The target was a bacterial GDP-mannose pyrophosphatase: MSRPEDDSLIPWTLQKRRVVAQTRIFALEEQQWTCPTDGARSGTFAVIDSPDWVNVFAITPDDELVLIEQFRFGIGAMSIEIPGGIVDDGEDPATTAARELLEETGFAGSEPISLGSISANAAILNNRVHTYVITDAQRTSAQALDEHEQIRVMCVPLSRAREMIASGQIHHSIVVAAFTLLDQWRAGIK

The starting binder was a nanobody of 122 residues: QVQLVESGGGVVQAGGSLRLSCAASGSIANAKMIAWYRQAPGNVRRLVAAIVVRKDLINYEDSVRGRFTISRDNAENTVSLQMNSLKPEDTAIYYCNVAQGKGSGSPGYTSWGQGTQVTVSS

Co-folded model of the target and the binder:
């Protein structure tokens, strides 16, 4: 009467969601999920409901990368990153990439070219990070920062940016992961 | 989704002027970014001029600053590009681009026009 053991994973089913706390940029939820292979088993899991994010590789005609440095409250420290931001409700991520690049750095170039997307943190966040490249990037205006933003702009050769990853100067996980997408695109794989 | 139709392109002598217009099929009052891109033969489409609406930021490519003026008219739902002192290197297809914020039940999107040819003869 027994069947061969099947150890394939089956996705759990979402049953209900409850907002525990709401901030201006995300909601903390408790979500109730049920295991379909054991219908009596259920669990409550914390999930951060967040808008999608973007980041952008702005590459100059001289093959330099536009980087930013800013204070990140999450780690209580300065972080060297590529430009990016939150995708506003209803905004196309490609437009967000071009807009954030202009606002944060004053750089503009080609139309944004999608490099794909990744999960921000599959364990607790339900959003995607969309990565773009903008080629032929040049500074064409001043920065247009929010009142309490302080963002320093620097251009480095692409090889230098990779050294900064290797040394840990660039340590934001999403930025580090995005370089894999950039590498694939430059190699003609994407 | 808003449909965009460009007009005002054509052939003009170097030093001349053209005004490009982009008519939107719906309201652009809540646009987040309004832009003109251009594409010369064999090149990628690149940003020429942009309005980042919330920041009141107007950006121009270096080669056109002082010669081109981007504007919008929310009442007429139009975007314009006044192009003065035209040079042969301004020859390109010009595209209107409007990024819409959220509206009546639609996800965000960006709209592109079909393009209008500008040819500057020496």
């Amino acid at each position: 009467m027994s069947r061969p053991e099947d150890d394939s994973l089956i996705p759990w089913t979402l049953q209900k969601r409850r907002v525990v706390a709401q901030t201006r940029i995300f909601a903390l939820e408790e979500q109730q999920w049920t295991c379909p292979t054991d219908g009596a088993r259920s669990g409550t899991f914390a999930v951060i409901d967040s808008p999608d994010w973007v980041n952008v590789f702005a590459i100059t005609p001289d093959d330099e990368l536009v980087l930013i440095e800013q204070f990140r409250f999450g780690i209580g420290a300065m972080s060297i990153e590529i430009p990016g931001g939150i995708v506003d409700d209803g905004e196309d991520p490609a437009t967000t990439a071009a807009r954030e690049l202009l606002e944060e750095t004053g750089f503009a170039g080609s139309e944004p070219i999608s490099l794909g997307s990744i999960s921000a943190n599959a364990a607790i966040l339900n959003n995607r990070v969309h990565t773009y490249v903008i080629t032929d990037a040049q500074r064409t205006s001043a920065q247009a920062l929010d009142e309490h933003e302080q963002i320093r702009v620097m251009c480095v050769p692409l090889s230098r940016a990779r050294e900064m990853i290797a040394s840990g100067q660039i340590h934001h996980s999403i930025v580090v992961a995005a370089f894999t997408l950039l590498d694939q695109w430059r190699a003609g794989i994407k | 989704q808003v449909q965009l139709v460009e007009s005002g392109g054509g052939v003009v002598q170097a030093g001349g002027s053209l005004r490009l217009s982009c008519a939107a099929s719906g309201s652009i009052a809540n646009a987040k970014m309004i832009a003109w891109y251009r594409q010369a033969p064999g090149n990628v489409r690149r940003l020429v001029a942009a309005i980042v609406v919330r920041k009141d930021l107007i950006n121009y490519e270096d080669s056109v600053r002082g010669r081109f003026t981007i504007s919008r008219d929310n009442a007429e739902n139009t975007v314009s590009l006044q192009m003065n002192s035209l040079k042969p290197e301004d020859t390109a297809i010009y595209y209107c681009n409007v990024a819409q914020g959220k509206g009546s039940g639609s996800p965000g999107y960006t709209s592109w026009g079909q393009g209008t040819q500008v040819t500057v003869s020496s």

Residues are numbered sequentially along each chain, without an antibody numbering scheme. All structures and binding effects here were computed, not measured, and could be wrong.

The site centered on a target helix carrying Thr95, Ala98, Arg99, Leu102 and Glu103. Around it lay an acidic loop from Asp88 to Asp92, a stretch from Ala108 to Pro112, and loop residues between Thr135 and Asp146. The nanobody's CDRs met the helix and nearby loops, while its framework lay against the target's Gly109, Glu111 and Asp136.

Each variant was built on and compared with the best design so far, called the reference. The starting nanobody was the first reference.

## N59V

Asn59, in the binder's CDR2, rested against the target's Leu102 and hydrogen bonded to Thr140 and Ser141. Replacing it with valine was predicted to be beneficial, and the variant became the reference.

Val59 touched Leu102 and Ser141 without those hydrogen bonds, while the binder's Leu57 slipped off Leu102. A nonpolar neighbor probably suited the target's leucine better. Hydrogen bonds at an interface often gain little, because they replace bonds to water.

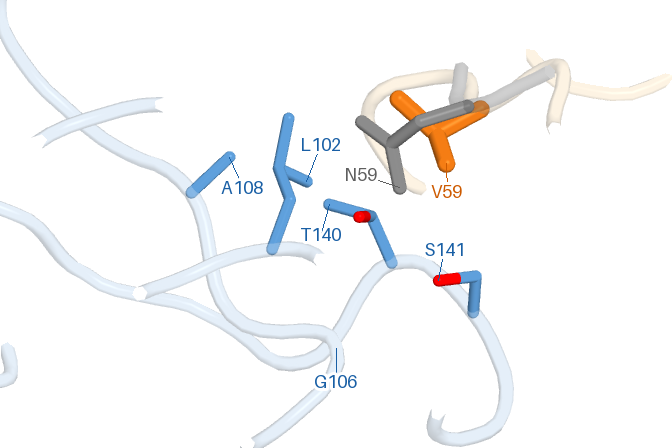
N59V near the target's Leu102, Thr140 and Ser141, with the old side chain in gray, the new one in orange and target residues in blue. These views use one predicted model apiece and draw its polar contacts as dashes; a bond that most other predictions lack is treated as absent in the text.

## V52F

Val52 of CDR2 sat on the target helix, against Arg99, Leu102 and Glu103. Phenylalanine here was predicted to be neutral, so the reference stayed as it was.

The ring covered the target's Thr95, Ala98, Arg99 and Leu102, but the binder's Met33 left Arg99 and Leu102 for Thr95. A salt bridge to the target's Asp88 also passed from Lys32 to Arg54. The larger side chain seemed to redistribute contacts with little net gain.

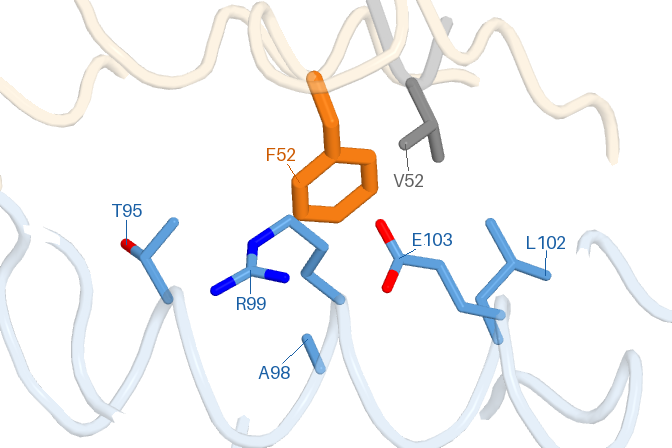
V52F beside the target's Thr95, Ala98, Arg99, Leu102 and Glu103.

## A99Y

The binder's Ala99, in CDR3, lay against the target's Thr95. A tyrosine in its place was expected to reduce affinity sharply and was not kept.

No reliable binding arrangement emerged, so there were no new contacts to interpret. A space that held a methyl group was plausibly too tight for an aromatic ring.

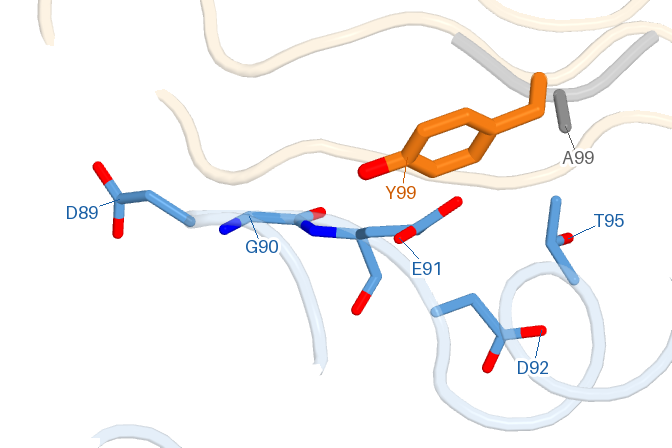
A99Y with the target's Thr95 and residues Asp89 to Asp92.

## M33V

Met33 of CDR1 reached the target's Arg99 and Leu102. The modelled interface deteriorated when it became valine, and methionine was retained.

Val33 contacted Thr95 and Arg99 but fell short of Leu102, which the binder's Val52 also lost. Methionine's long, flexible chain probably fitted along the helix in a way that a short, branched one could not.

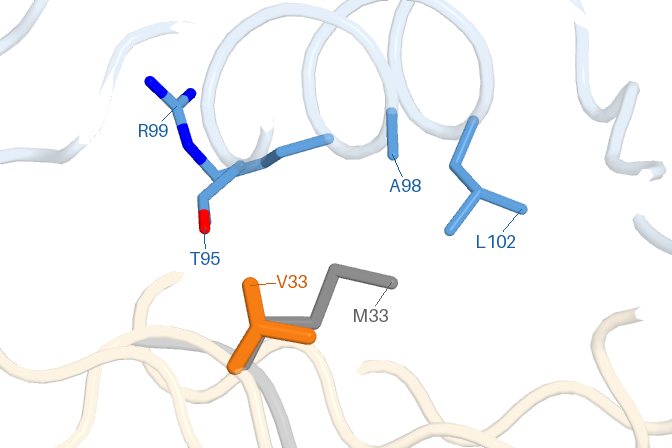
M33V beside the target's Thr95, Ala98, Arg99 and Leu102.

## R54E

Arg54 in CDR2 formed salt bridges with the target's Glu103 and Asp146, while lying close to the positive Arg99. Reversing its charge left predicted binding essentially unchanged, and the reference kept arginine.

Glu54 had no lasting contact with the target. In this patch of mixed charge, losing the attractions may have been offset by removing the repulsion.

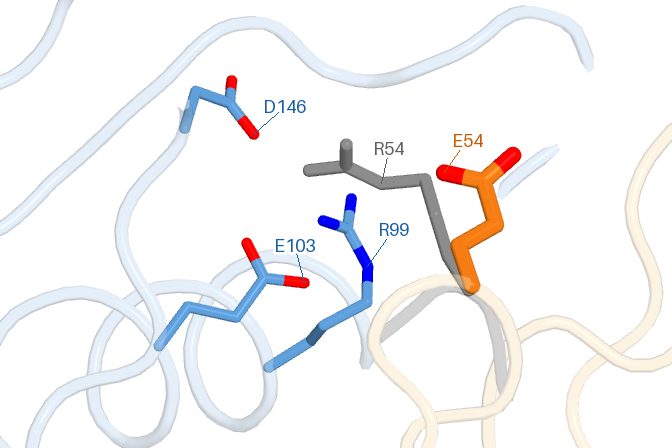
R54E with the target's Arg99, Glu103 and Asp146.

## G108R

The binder's Gly108, in CDR3, only grazed the target's Gly90. Arginine at this position was predicted to impair binding severely, so glycine stayed.

Arg108 settled against Gly90 but formed no salt bridge with the acidic loop. Meanwhile the binder's Lys102 lost its salt bridge to Asp89, and Met33 lost contact with the target's Leu102. Accommodating the long side chain may have disturbed how CDR3 sat.

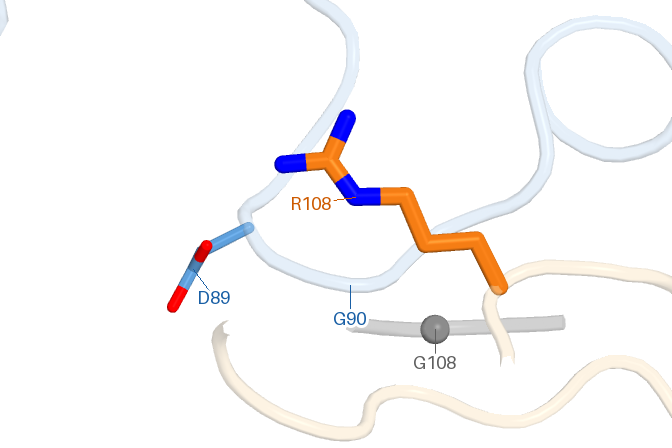
G108R near the target's Asp89 and Gly90, with the old binder overlaid on the new pose.

## A99G

This replacement removed the methyl group through which the binder's Ala99 touched the target's Thr95. It was expected to enhance affinity, and the new reference carried N59V+A99G.

Gly99 hardly reached Thr95, but the framework's Trp112 gained contact with the target's Glu111. Several interactions disappeared, including the salt bridges from the binder's Lys32 to Asp88 and from its Lys102 to Asp89. The contacts alone did not explain the gain, though relief of crowding would fit both this result and the tyrosine one.

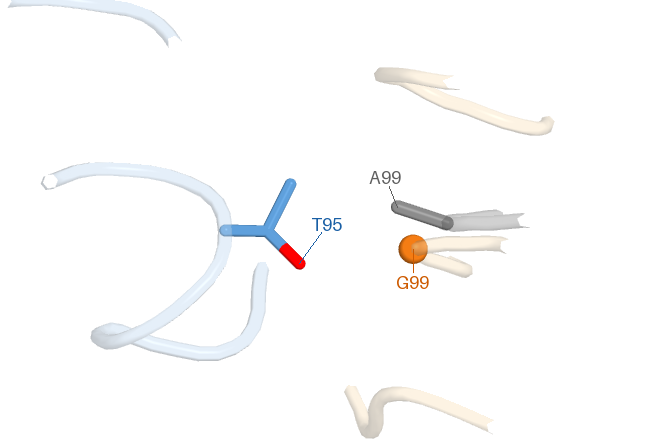
A99G next to the target's Thr95.

## V52F with Gly99

In the updated reference, the binder's Val52 touched the target's Arg99 and Glu103. Phenylalanine was introduced again, and this time the modelled interface improved. The reference became N59V+A99G+V52F.

Phe52 lay across the target's Ala98, Arg99 and Leu102. The binder's Arg54 gained contact with Arg99 and Leu57 with Ala144, while Met33 gave up Ala98 and Arg99, and Leu47 left the target's Ala108. Only A99G separated the two tests of V52F, so the room it freed may have let the ring and its neighbors settle more comfortably. A neutral replacement can be worth retesting after its surroundings change.

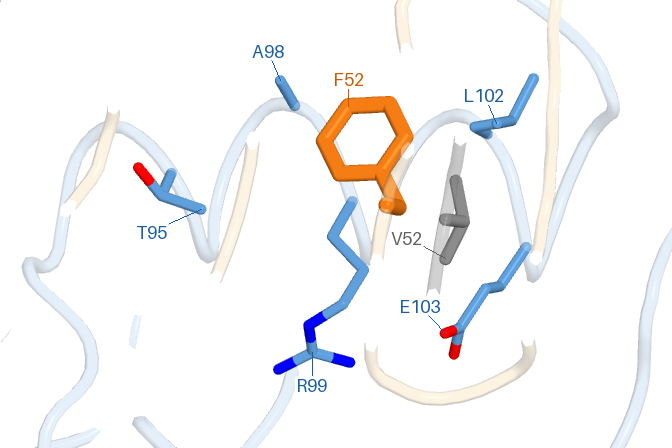
V52F in the Gly99 background, with the target's Thr95, Ala98, Arg99, Leu102 and Glu103.

## G108L

The binder's Gly108 now skimmed the target's Gly90, Glu91 and Asp92. Leucine was predicted to be strongly deleterious here and was dropped.

The complex could not be modelled with confidence. As with arginine, bulk was a likely problem, and a hydrophobic group had little to offer an acidic loop.

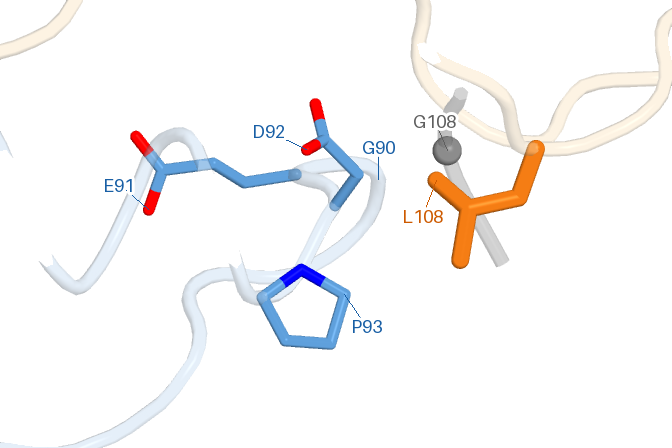
G108L beside the target's Gly90, Glu91, Asp92 and Pro93.

## G99R

Gly99 of the binder made only glancing contact with the target's Asp92 and Thr95. With arginine there, the modelled interface deteriorated greatly, and the reference was unchanged.

The nanobody adopted a different pose, in which the new arginine formed salt bridges with Asp88 and Glu103 but also pressed against the target's own Arg99. Like tyrosine, it was probably too large for the original arrangement.

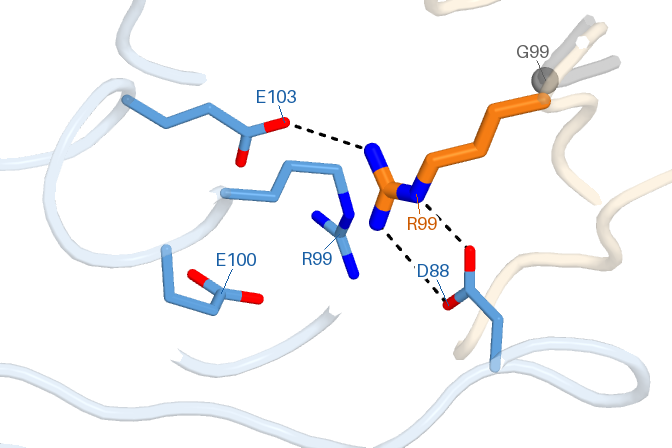
G99R with the target's Asp88, Arg99, Glu100 and Glu103, showing the old binder overlaid on the new pose.

## L57I

Leu57 in CDR2 spanned the target's Leu102 and Ala144 in this reference. A switch to its isomer, isoleucine, was expected to reduce affinity by a large margin. Leucine stayed.

Ile57 kept Ala144 but missed Leu102, and the framework's Arg46 lost its salt bridge to the target's Asp136. Isoleucine branches closer to the backbone, so shape probably mattered here beyond hydrophobicity alone.

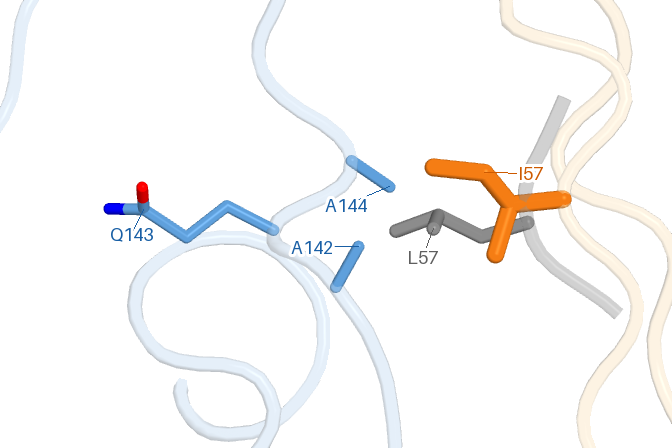
L57I near the target's Ala142, Gln143 and Ala144, with the old binder overlaid on the new pose.

## T110S

The binder's Thr110, in CDR3, leaned on the target's Asp92. Trimming it to serine was predicted to be neutral and was not carried forward.

Ser110 only brushed Asp92, which suggested that the close contact made by threonine contributed little.

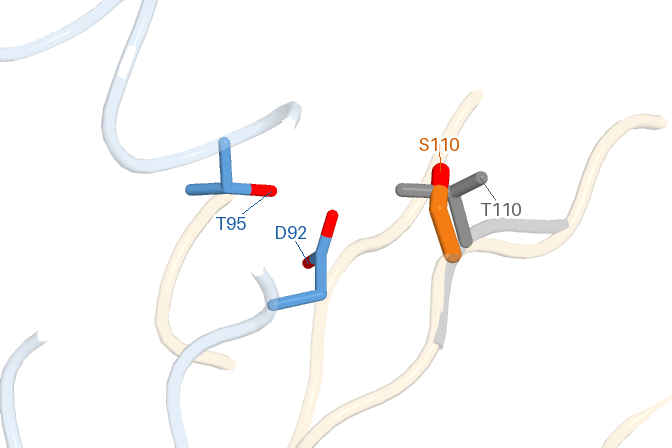
T110S beside the target's Asp92 and Thr95.

## G108S

Serine was placed at the binder's Gly108, which lightly touched the target from Gly90 to Asp92. Predicted binding was heavily impaired, and glycine remained.

Ser108 contacted Glu91 and Asp92 and hydrogen bonded to the Asp92 backbone. The binder's Phe52 gained the target's Thr95, while Arg46 lost its salt bridge to Asp136. These contacts did not readily explain so large a drop. Since arginine, leucine and serine all fared badly, CDR3 may have needed a backbone shape or a close approach that only glycine allowed.

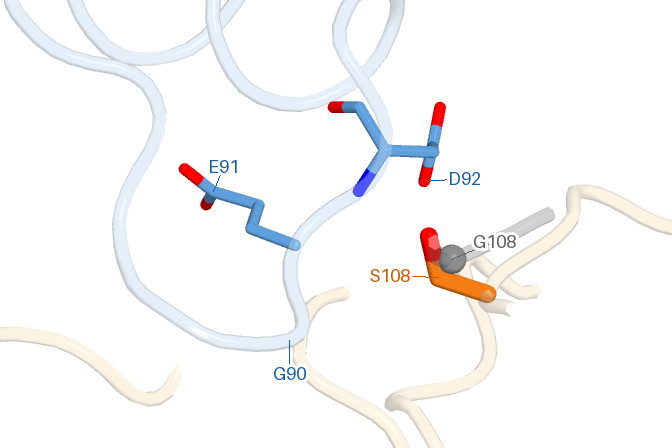
G108S with the target's Gly90, Glu91 and Asp92.

## T110E

Here the binder's Thr110, which lay against the target's Asp92, became glutamate. The replacement was predicted to be highly deleterious and was set aside.

No dependable pose was found. Serine had been tolerated, so losing threonine was unlikely to be the cause. More probably, a longer, negative side chain was repelled by Asp92.

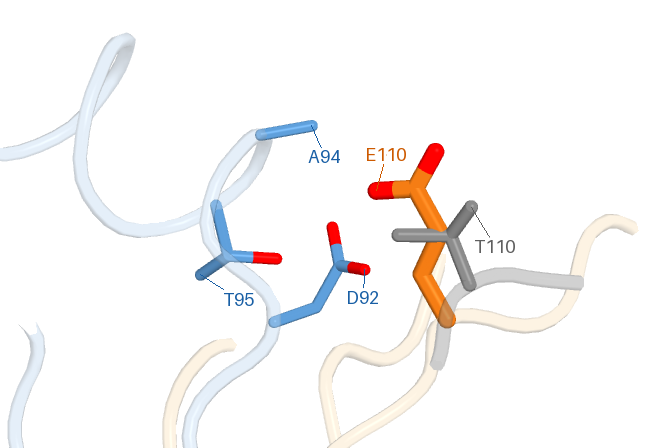
T110E near the target's Asp92, Ala94 and Thr95.

## Y109N

Tyr109 in the binder's CDR3 had only marginal contact with the target's Asp92. Asparagine in its place was expected to reduce affinity, so tyrosine was kept.

Asn109 touched Asp92 just as lightly, leaving the loss unexplained by target contacts. The ring may have helped support CDR3 itself.

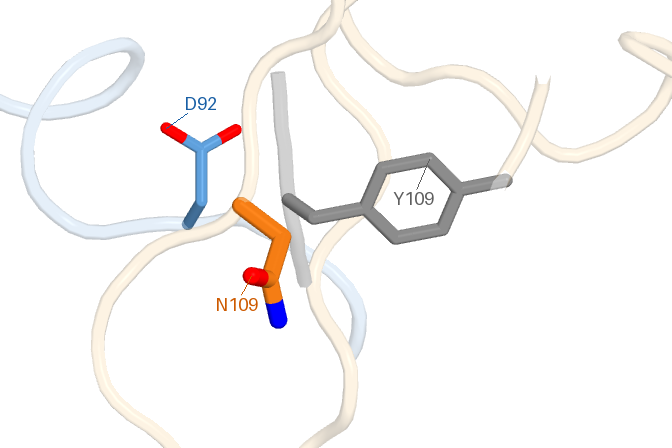
Y109N next to the target's Asp92.

## What the target wanted

The best design overall carried V52F+N59V+A99G: QVQLVESGGGVVQAGGSLRLSCAASGSIANAKMIAWYRQAPGNVRRLVAAIFVRKDLIVYEDSVRGRFTISRDNAENTVSLQMNSLKPEDTAIYYCNVGQGKGSGSPGYTSWGQGTQVTVSS

Its interface was modelled with confidence, and it was predicted to bind far better than the starting nanobody.

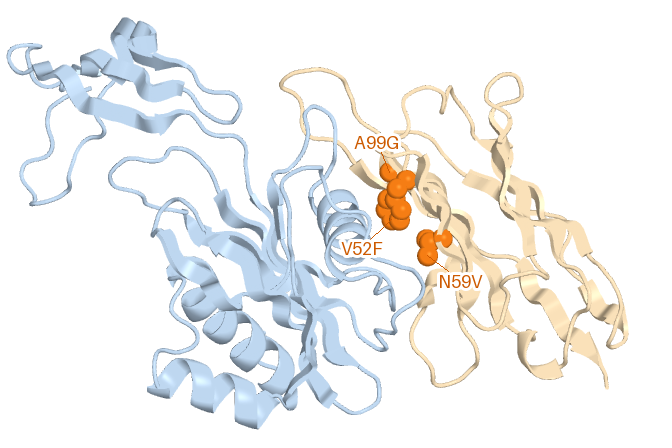
The final complex, with the target in pale blue, the binder in pale orange and the side chains that differ from the start as orange spheres.

The predictions favored a closely fitted nonpolar surface over the target helix. The binder's Phe52, Leu57 and Val59 gathered around the target's Leu102, with Phe52 also covering Ala98 and Arg99, and Met33 resting on Thr95. Phenylalanine at 52 helped only once binder position 99 was glycine, and methionine at 33 was preferred to valine when tested earlier.

Polar contacts surrounded this patch. The binder's Lys55 paired with Glu103 and Asp146, Arg45 with Glu111, and Arg46 with Asp136, while the backbones of Arg45 and Leu47 hydrogen bonded to the target's Glu111 and Gly109. These positions were never varied, so their individual worth remained unknown. The nearby Arg54 had tolerated a charge reversal.

In the binder's CDR3, the predictions favored glycine at 99 and 108, tyrosine over asparagine at 109, and a small, uncharged residue at 110. They argued against bulk at 99, every side chain tried at 108, a negative charge facing the target's Asp92, and isoleucine in place of the binder's Leu57.